# Changing a minibinder for a Sel1 repeat protein

The target is a Sel1 repeat family protein from Gammaproteobacteria.

Target sequence: MRVFLGLSLCLLAASSFAKEDCSYEAIGLNEKSSEIEKYFYTGTCHYRNEDYSLSVANWEKLANLDISSEEDEELKINVLNNLGYMKFFGYGTEVDKETAVRYWREAIALGHYEAEYHLCHAYADLAEPTYNPAKARKHCEKSQLIYKGKEDSDPVILKSINKYLRELSK

Starting binder: MRFRRRRRRWFKPSGEHERAKEDFKEALDELIEILEKEELSEEEEERAEELIEEILDYIYDYGLGHKLPGKIRRIIKLMEKH

In silico complex, binder last:
């Protein structure tokens, strides 16, 4: 216990309080890293620091790039999902829920599964200006199938999906 | 065929990140409760060690080390007393 606590104390203190350094060197990038990798990881670092405007700026540049590999496609899919979240709630950008819905639809078309849940929420929640029960039913049903099939699915999200589906079945 | 990547440096989906923030807070709160006790049972010592490992994982995987500085300072102070 005492030896473990001493090491743990040092690790916790060294790892806490300061925001992450988002320079290329600090996040494992260099001049040979692709533009997509640079925008993805720099934007992610800023997001983790809650520097949301810088995060959105980097991720929007990635969203506008053409992709040429499966690895780059995965990064772009995740960025579209994350930009949808940022625009829907106004993190680092003005709220634009219609643009958020378009980004999430693009992410789904490219294979992103979490964006199905985001559209389920956006269309099924009566408090949202994007409320559309016909579209909600489609996305919530797809989300339910996906989250039921995942071994480590978040039970809070699945509970919300099930609640929306119950409300939609009238 | 869906094997884990050896190193995961990619951004987690936004829902996963928000869930991690809440789990991080809960881990900090539980650790504070344990460490505030004058003496720890063997089970409480083991739980505290598990929580410290979880907290460090959240800090490294999600960058949460700066999020709840008051709770982290409290934990550091309590650990120094033990």
């Amino acid at each position: 216990m005492r030896v473990f606590l001493g090491l743990s104390l040092c690790l916790l203190a060294a790892s806490s309080f300061a925001k992450e350094d988002c320079s290329y060197e600090a996040i494992g990038l260099n001049e040979k890293s692709s533009e997509i990798e640079k925008y993805f990881y720099t934007g992610t670092c800023h997001y983790r620091n809650e520097d949301y405007s810088l995060s959105v700026a980097n991720w929007e540049k990635l969203a506008n790039l053409d992709i040429s590999s499966e690895e780059d496609e995965e990064l772009k899919i995740n960025v579209l999902n994350n930009l949808g979240y940022m625009k829907f709630f106004g993190y680092g950008t003005e709220v634009d829920k219609e643009t958020a819905v378009r980004y999430w639809r693009e992410a789904i078309a490219l294979g992103h599964y979490e964006a199905e849940y985001h559209l389920c929420h956006a269309y099924a929640d009566l408090a949202e200006p994007t409320y559309n029960p016909a579209k909600a039913r489609k996305h919530c049903e797809k989300s339910q199938l996906i989250y039921k099939g995942k071994e480590d699915s978040d039970p809070v999200i699945l509970k919300s999906i099930n609640k929306y589906l119950r409300e939609l079945s009238k | 065929m869906r094997f884990r990547r050896r190193r995961r440096r990619w951004f987690k989906p936004s829902g996963e990140h928000e869930r991690a923030k809440e789990d991080f807070k809960e881990a900090l709160d539980e650790l504070i409760e344990i460490l505030e006790k004058e003496e720890l049972s063997e089970e409480e010592e083991e739980r505290a060690e598990e929580l410290i490992e979880e907290i460090l994982d959240y800090i490294y995987d999600y960058g949460l080390g700066h999020k709840l500085p008051g709770k982290i300072r409290r934990i550091i102070k309590l650990m120094e007393k033990h």

Every structure here was predicted, and every verdict on binding was computed from those structures rather than measured.

1. The first design changed binder L56F in helix 2 and I72T in helix 3, and the predicted effect was negative. One change enlarged a hydrophobic side chain, while the other made one smaller and more polar. Neither this design nor the starting binder had a reliable placement on the target, so contacts could not explain the difference. The starting binder remained the current lead.

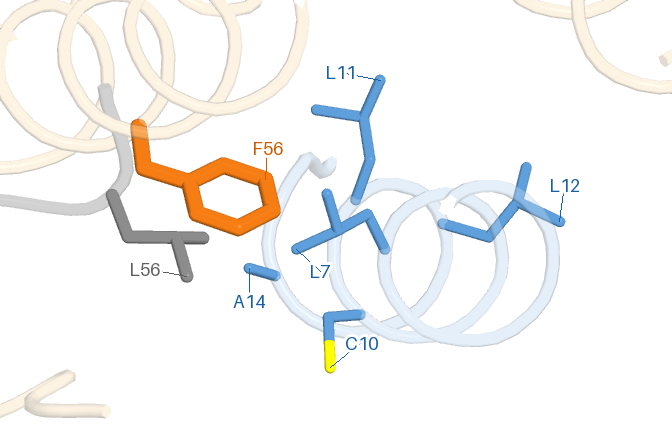
Binder L56F near target L7, L11 and L12, with the old side chain in gray, the new one in orange and target residues in blue. Each close-up shows one of several predicted models, with close polar atoms joined by dashes; the text follows the consensus of the predictions, so the two can differ.

2. R5Q in the binder's opening loop and R19H in helix 1 had a negative predicted effect. Both gave up an arginine's positive charge, but the binding arrangement was still too uncertain to tie the result to any contact. The pair was dropped.

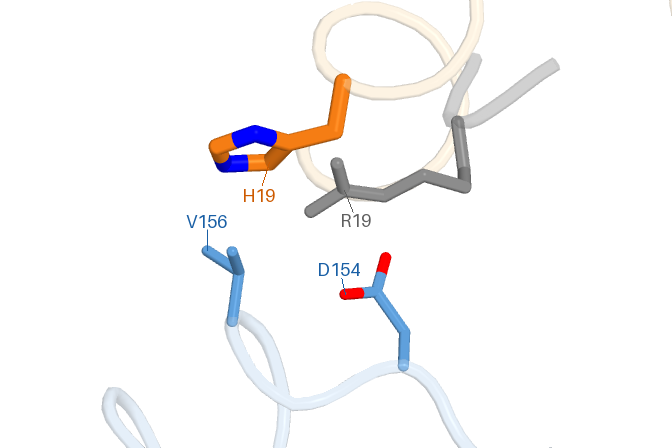
Binder R19H beside target D154 and V156.

3. For E53D and Y60T, both in helix 2, the predicted effect was negative. An acid was shortened and an aromatic ring gave way to a small polar group. No dependable interface emerged, and neither change was kept.

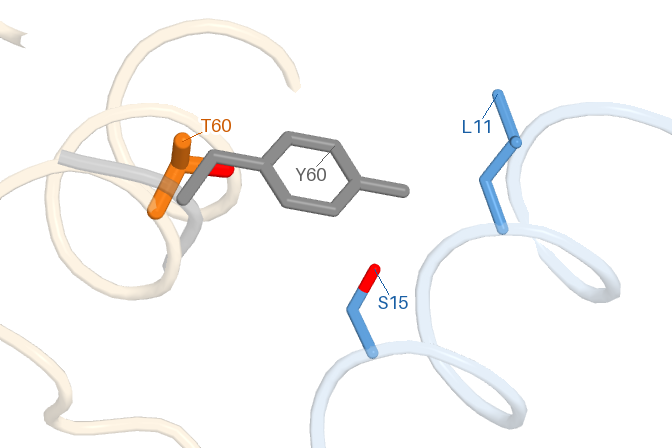
Binder Y60T with target L11 and S15.

4. Changing the opening loop with F11D and K12P gave a negative predicted effect. Aspartate put a charge where a hydrophobic ring had been, and proline restricted the backbone. The binder's position stayed uncertain, leaving the cause open.

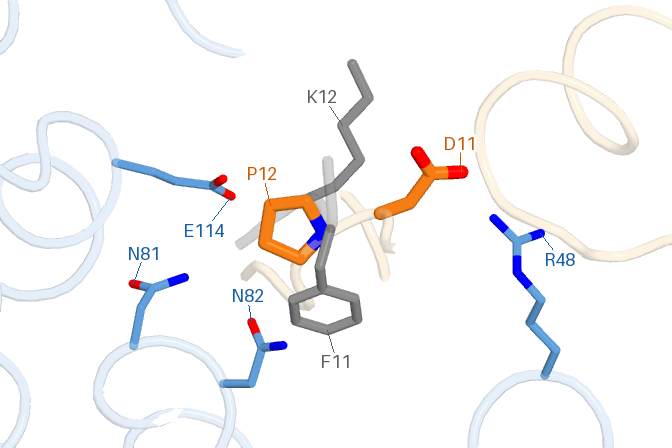
Binder F11D and K12P near target R48, N81, N82 and E114, with the old binder laid onto the new pose.

5. This design combined F11D with E49I in helix 2 and G65A in the loop after it. Its predicted effect was negative. With no trustworthy contacts to compare, none of the three could be singled out, and all were set aside.

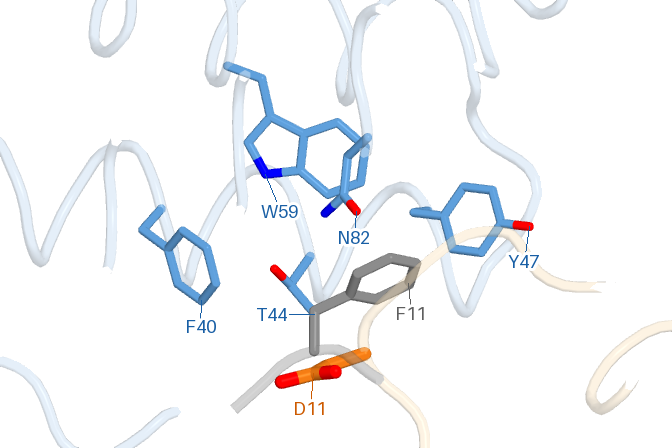
Binder F11D among target F40, T44, Y47, W59 and N82.

6. P13I in the opening loop, R19Y and G65A together had a negative predicted effect. Replacing proline and glycine alters which shapes a loop can adopt, but the modelled complex was too doubtful to show whether that mattered.

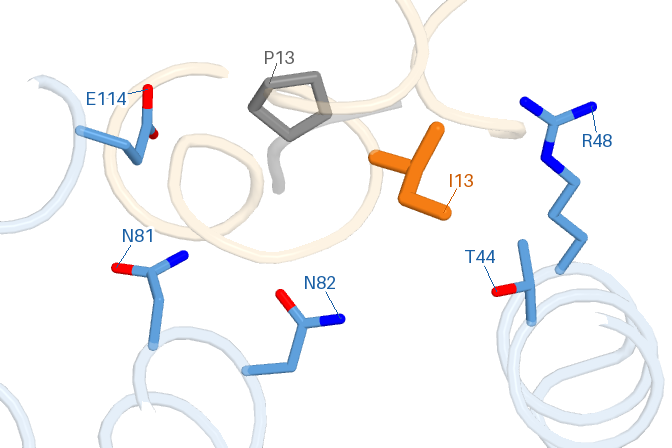
Binder P13I near target T44, R48, N81, N82 and E114.

7. F11E was tested alone, and the predicted effect was negative. Trading this loop's phenylalanine for an acid did not help the starting binder find a clear site, and there were no reliable contacts to interpret.

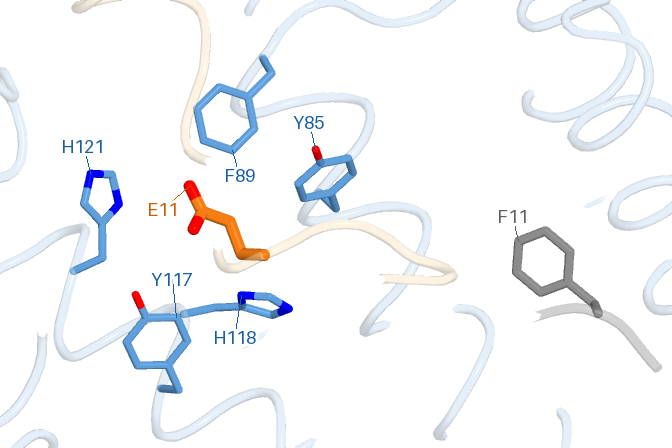
Binder F11E near target Y85, F89, Y117 and H118, with the old binder laid onto the new pose.

8. With E16N in helix 1 and A48L in helix 2, the predicted effect was negative. Removing a charge and adding hydrophobic bulk left the placement unresolved, so the result had no structural explanation. The starting binder was still the current lead.

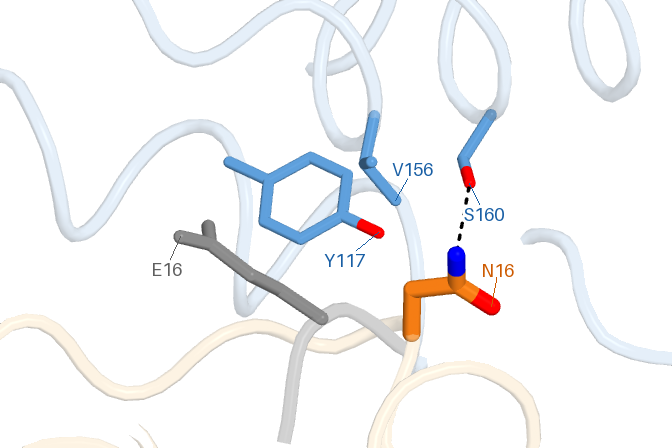
Binder E16N near target Y117, V156 and S160, with the old binder laid onto the new pose.

9. S14P at the start of helix 1 and E45D in helix 2 had a positive predicted effect. The binder now took up a credible position. Its P14 lay against target Y47, N82 and Y85 and made a backbone hydrogen bond to Y47, while its D45 had no consistent contact. Proline suits the start of a helix, and its ring stacks well against aromatic side chains. That made S14P the likelier contributor, although the changes were not tested separately. This design became the current lead.

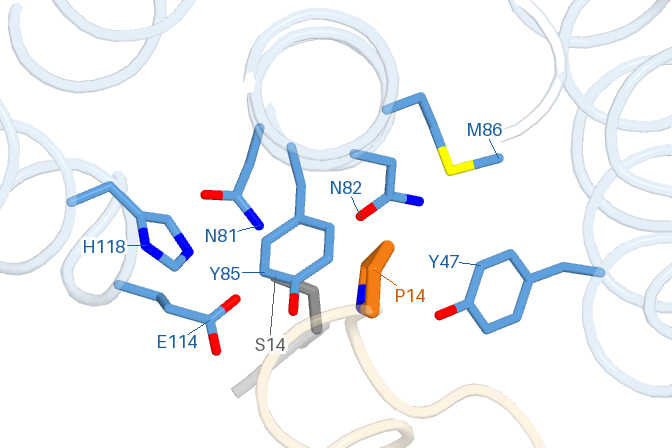
Binder S14P among target Y47, N82, Y85 and M86.

10. For E18A, a single change in helix 1, the predicted effect was negative. Binder E18 had hydrogen-bonded to target Y47 and Y91 and rested against Y85 and Y91. Alanine only grazed Y85, and the hydrogen bond from binder K21 to target Y52 disappeared too. This tyrosine-rich patch appeared to need a side chain that could reach its hydroxyl groups and accept hydrogen bonds. E18 was retained.

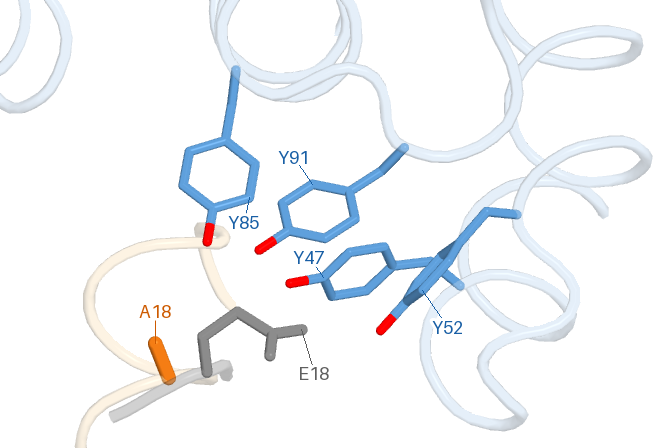
Binder E18A facing target Y47, Y52, Y85 and Y91.

11. The next design combined R4Q and F11E in the opening loop with Y60M in helix 2. The predicted effect was strongly positive. Binder F11 had sat against target F40, T44, N78 and N82, whereas E11 lay against F40 and Y41 and hydrogen-bonded to Y41. Binder M60 made a backbone hydrogen bond to target R48, which Y60 had only brushed. Binder Q4 gave up the arginine's salt bridges to target E37 and E71.

The loop also rearranged: binder W10 moved its backbone hydrogen bond from target R48 to T44, and binder R9 gained one to R48, despite their like charges. A better-seated loop may explain the gain, but no one change could take the credit. F11E alone had been unfavorable in design 7, so any benefit from it seemed to depend on the surrounding sequence. All three changes entered the current lead.

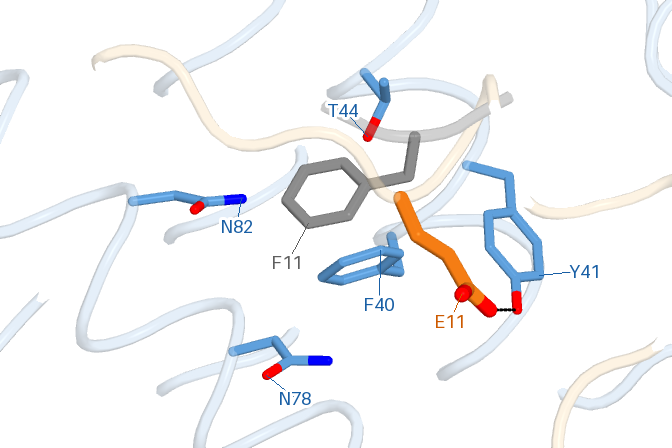
Binder F11E with target F40, Y41, T44, N78 and N82.

12. R9D and P13W in the opening loop, together with E49M in helix 2, had a strongly negative predicted effect. Binder D9 might have seemed a natural partner for target R48, yet it hardly reached it and lost the packing and backbone hydrogen bond that R9 had made. Binder P13 had touched target E114; W13 hydrogen-bonded to it and also pressed against Y85, H118 and I157. Binder M49 stayed on target F4.

Nearby, binder W10 lost its backbone hydrogen bond to target T44, binder E11 its packing on Y41, and binder P14 its contact with W59. The bulky tryptophan or the charge reversal may have unseated the loop. The changes were discarded.

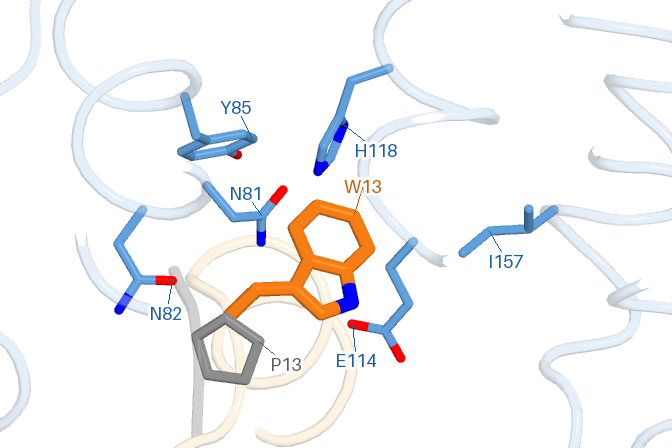
Binder P13W among target Y85, E114, H118 and I157.

13. The predicted effect of P13S on its own was positive. Where binder P13 had simply rested against target E114, serine formed a hydrogen bond. Binder W10 also gained a hydrogen bond to the backbone of target I27, and binder R19 settled against target V156. These gains apparently outweighed the loss of binder R9's backbone bond to target R48 and binder I76's contact with target F17. Tryptophan had bonded to E114 as well, so serine's advantage may have been doing so without crowding its neighbors. This became the current lead.

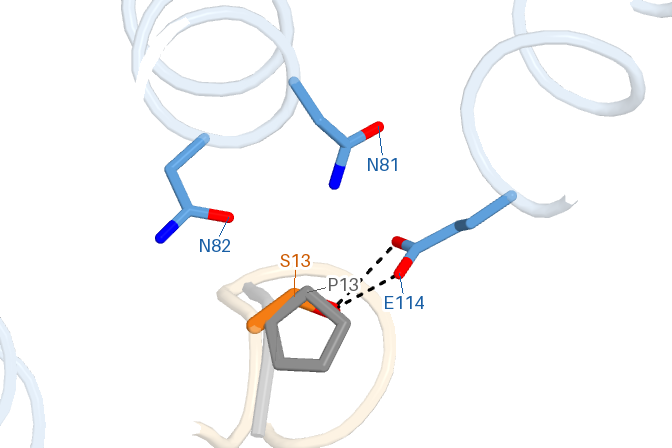
Binder P13S beside target N81, N82 and E114.

14. I55F and D61N in helix 2, plus I76D in helix 3, produced a negative predicted effect. Binder I76 had nestled against target L9, L12 and A13. D76 instead hydrogen-bonded to target S8 and the backbone of L9 and C10, and the binder shifted. Binder F55 reached target L9, where I55 had only skimmed L12, and binder N61 kept the backbone bond to target R48.

Binder E49 and L56 lost their packing on target F4 and L11 respectively, W10 lost its bond to target I27, and binder D23 moved close to the similarly charged target D154. Putting an acid against a largely hydrophobic helix was a plausible cause, though it was not isolated. The current lead stood.

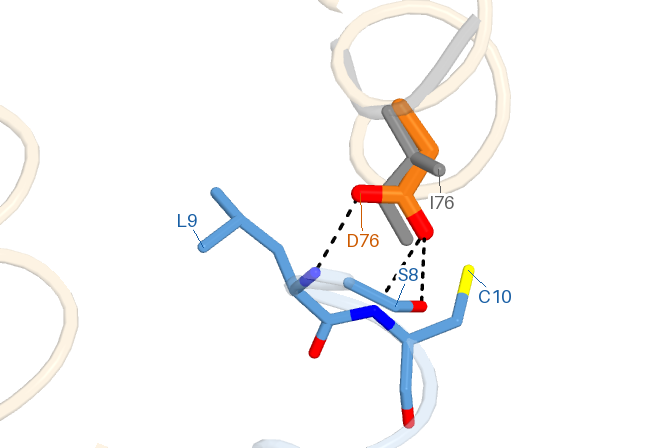
Binder I76D with target S8, L9 and C10, with the old binder laid onto the new pose.

15. D45E and M60Y restored two starting residues in helix 2, and the predicted effect was positive. Binder D45 had only grazed target M1, and E45 had no lasting contact. Binder Y60 kept the backbone hydrogen bond to target R48, while binder I76 traded contact with target L12 for F17. These small differences did not clearly explain the gain, but the result suggested that D45 and M60 were not essential to the earlier advances. Both reversions were carried into the current lead.

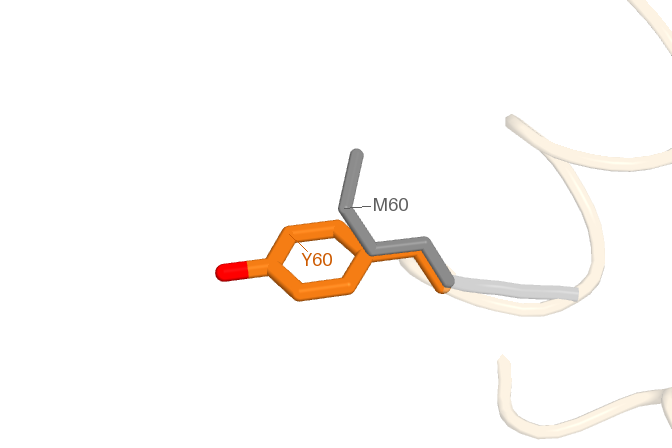
Binder M60Y, with no target residue close enough to be drawn.

16. For F3W in the opening loop and E49R in helix 2, the predicted effect was roughly neutral. Neither aromatic residue at binder position 3 held a contact. Binder R49 lay against target F4 as E49 had, suggesting that the side chain's carbon stem mattered more there than its charge. Binder E11 lost its contact with target L75, and the current lead was kept.

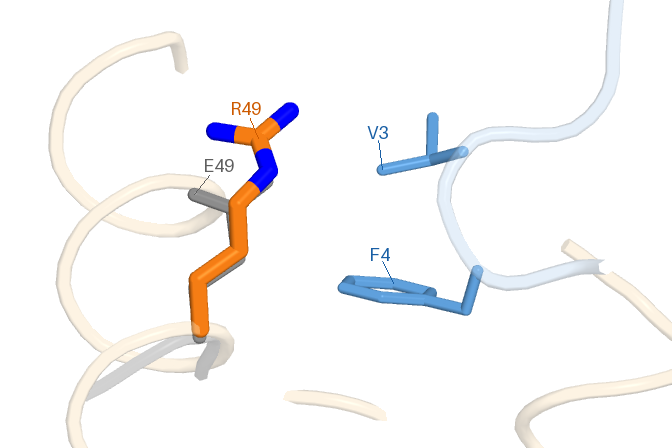
Binder E49R next to target V3 and F4.

17. R19F in helix 1 and E80A in helix 3 had a negative predicted effect. Binder R19 had lain along target V156 and I157 while forming a salt bridge with D154. Phenylalanine kept the hydrophobic contacts and added target Y117, but could not pair with the acid. Binder position 80 barely reached target L9 either way.

Binder E18 also lost its hydrogen bond to target Y47, and binder E11 its packing on F40 and L75. New contacts from binder W10 to target E20 and binder H66 to target R48 evidently did not compensate. The missing salt bridge was a likely contributor, and the pair was not kept.

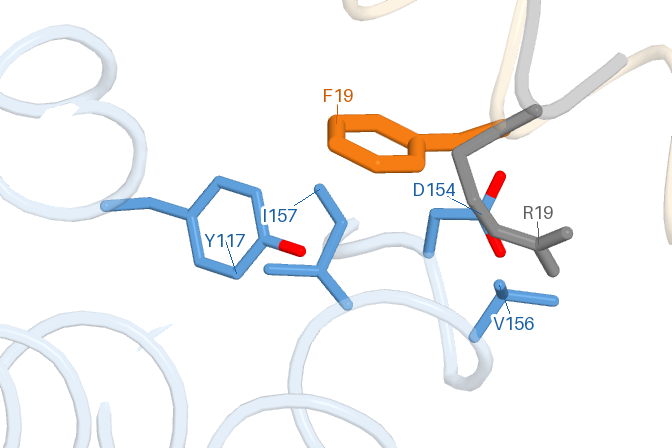
Binder R19F with target Y117, D154, V156 and I157.

The best design overall was design 15, which differed from the start by R4Q, F11E, P13S and S14P. Its predicted binding was far better, and its interface was modelled with confidence.

Final binder: MRFQRRRRRWEKSPGEHERAKEDFKEALDELIEILEKEELSEEEEERAEELIEEILDYIYDYGLGHKLPGKIRRIIKLMEKH

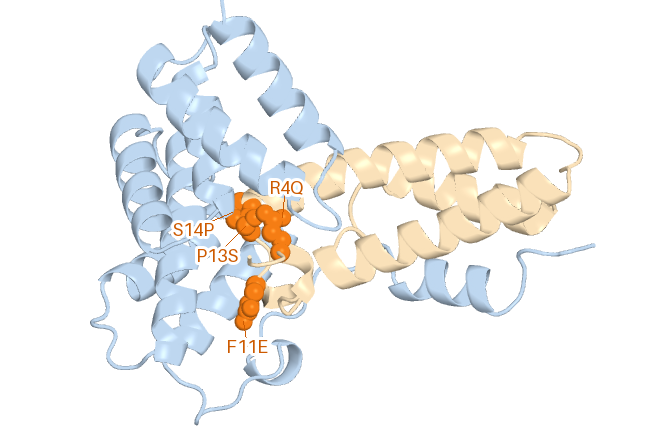
The whole final complex, with the target in pale blue, the binder in pale orange and the side chains that differ from the start as orange spheres.

The predictions favor a binder whose opening loop and first helix fit closely against this target's tyrosine-rich surface. The clearest evidence, from single changes, supports a small hydrogen-bond donor at binder position 13 for target E114 and a long acceptor such as glutamate at 18 for target Y47 and Y91. Combined changes point to proline at 14 against target Y47, W59 and Y85, and arginine at 19 for target D154. In that setting, binder W10 and E11 pack around target Y41, with E11 also hydrogen-bonding to it.

A second modelled patch favors hydrophobic side chains at binder positions 56, 59, 72 and 76, against the target's stretch from L9 to F17. The predictions argue against trimming binder E18 and, less directly, against bulk at 13 paired with an acid at 9, losing the positive charge at 19, or placing an acid at 76.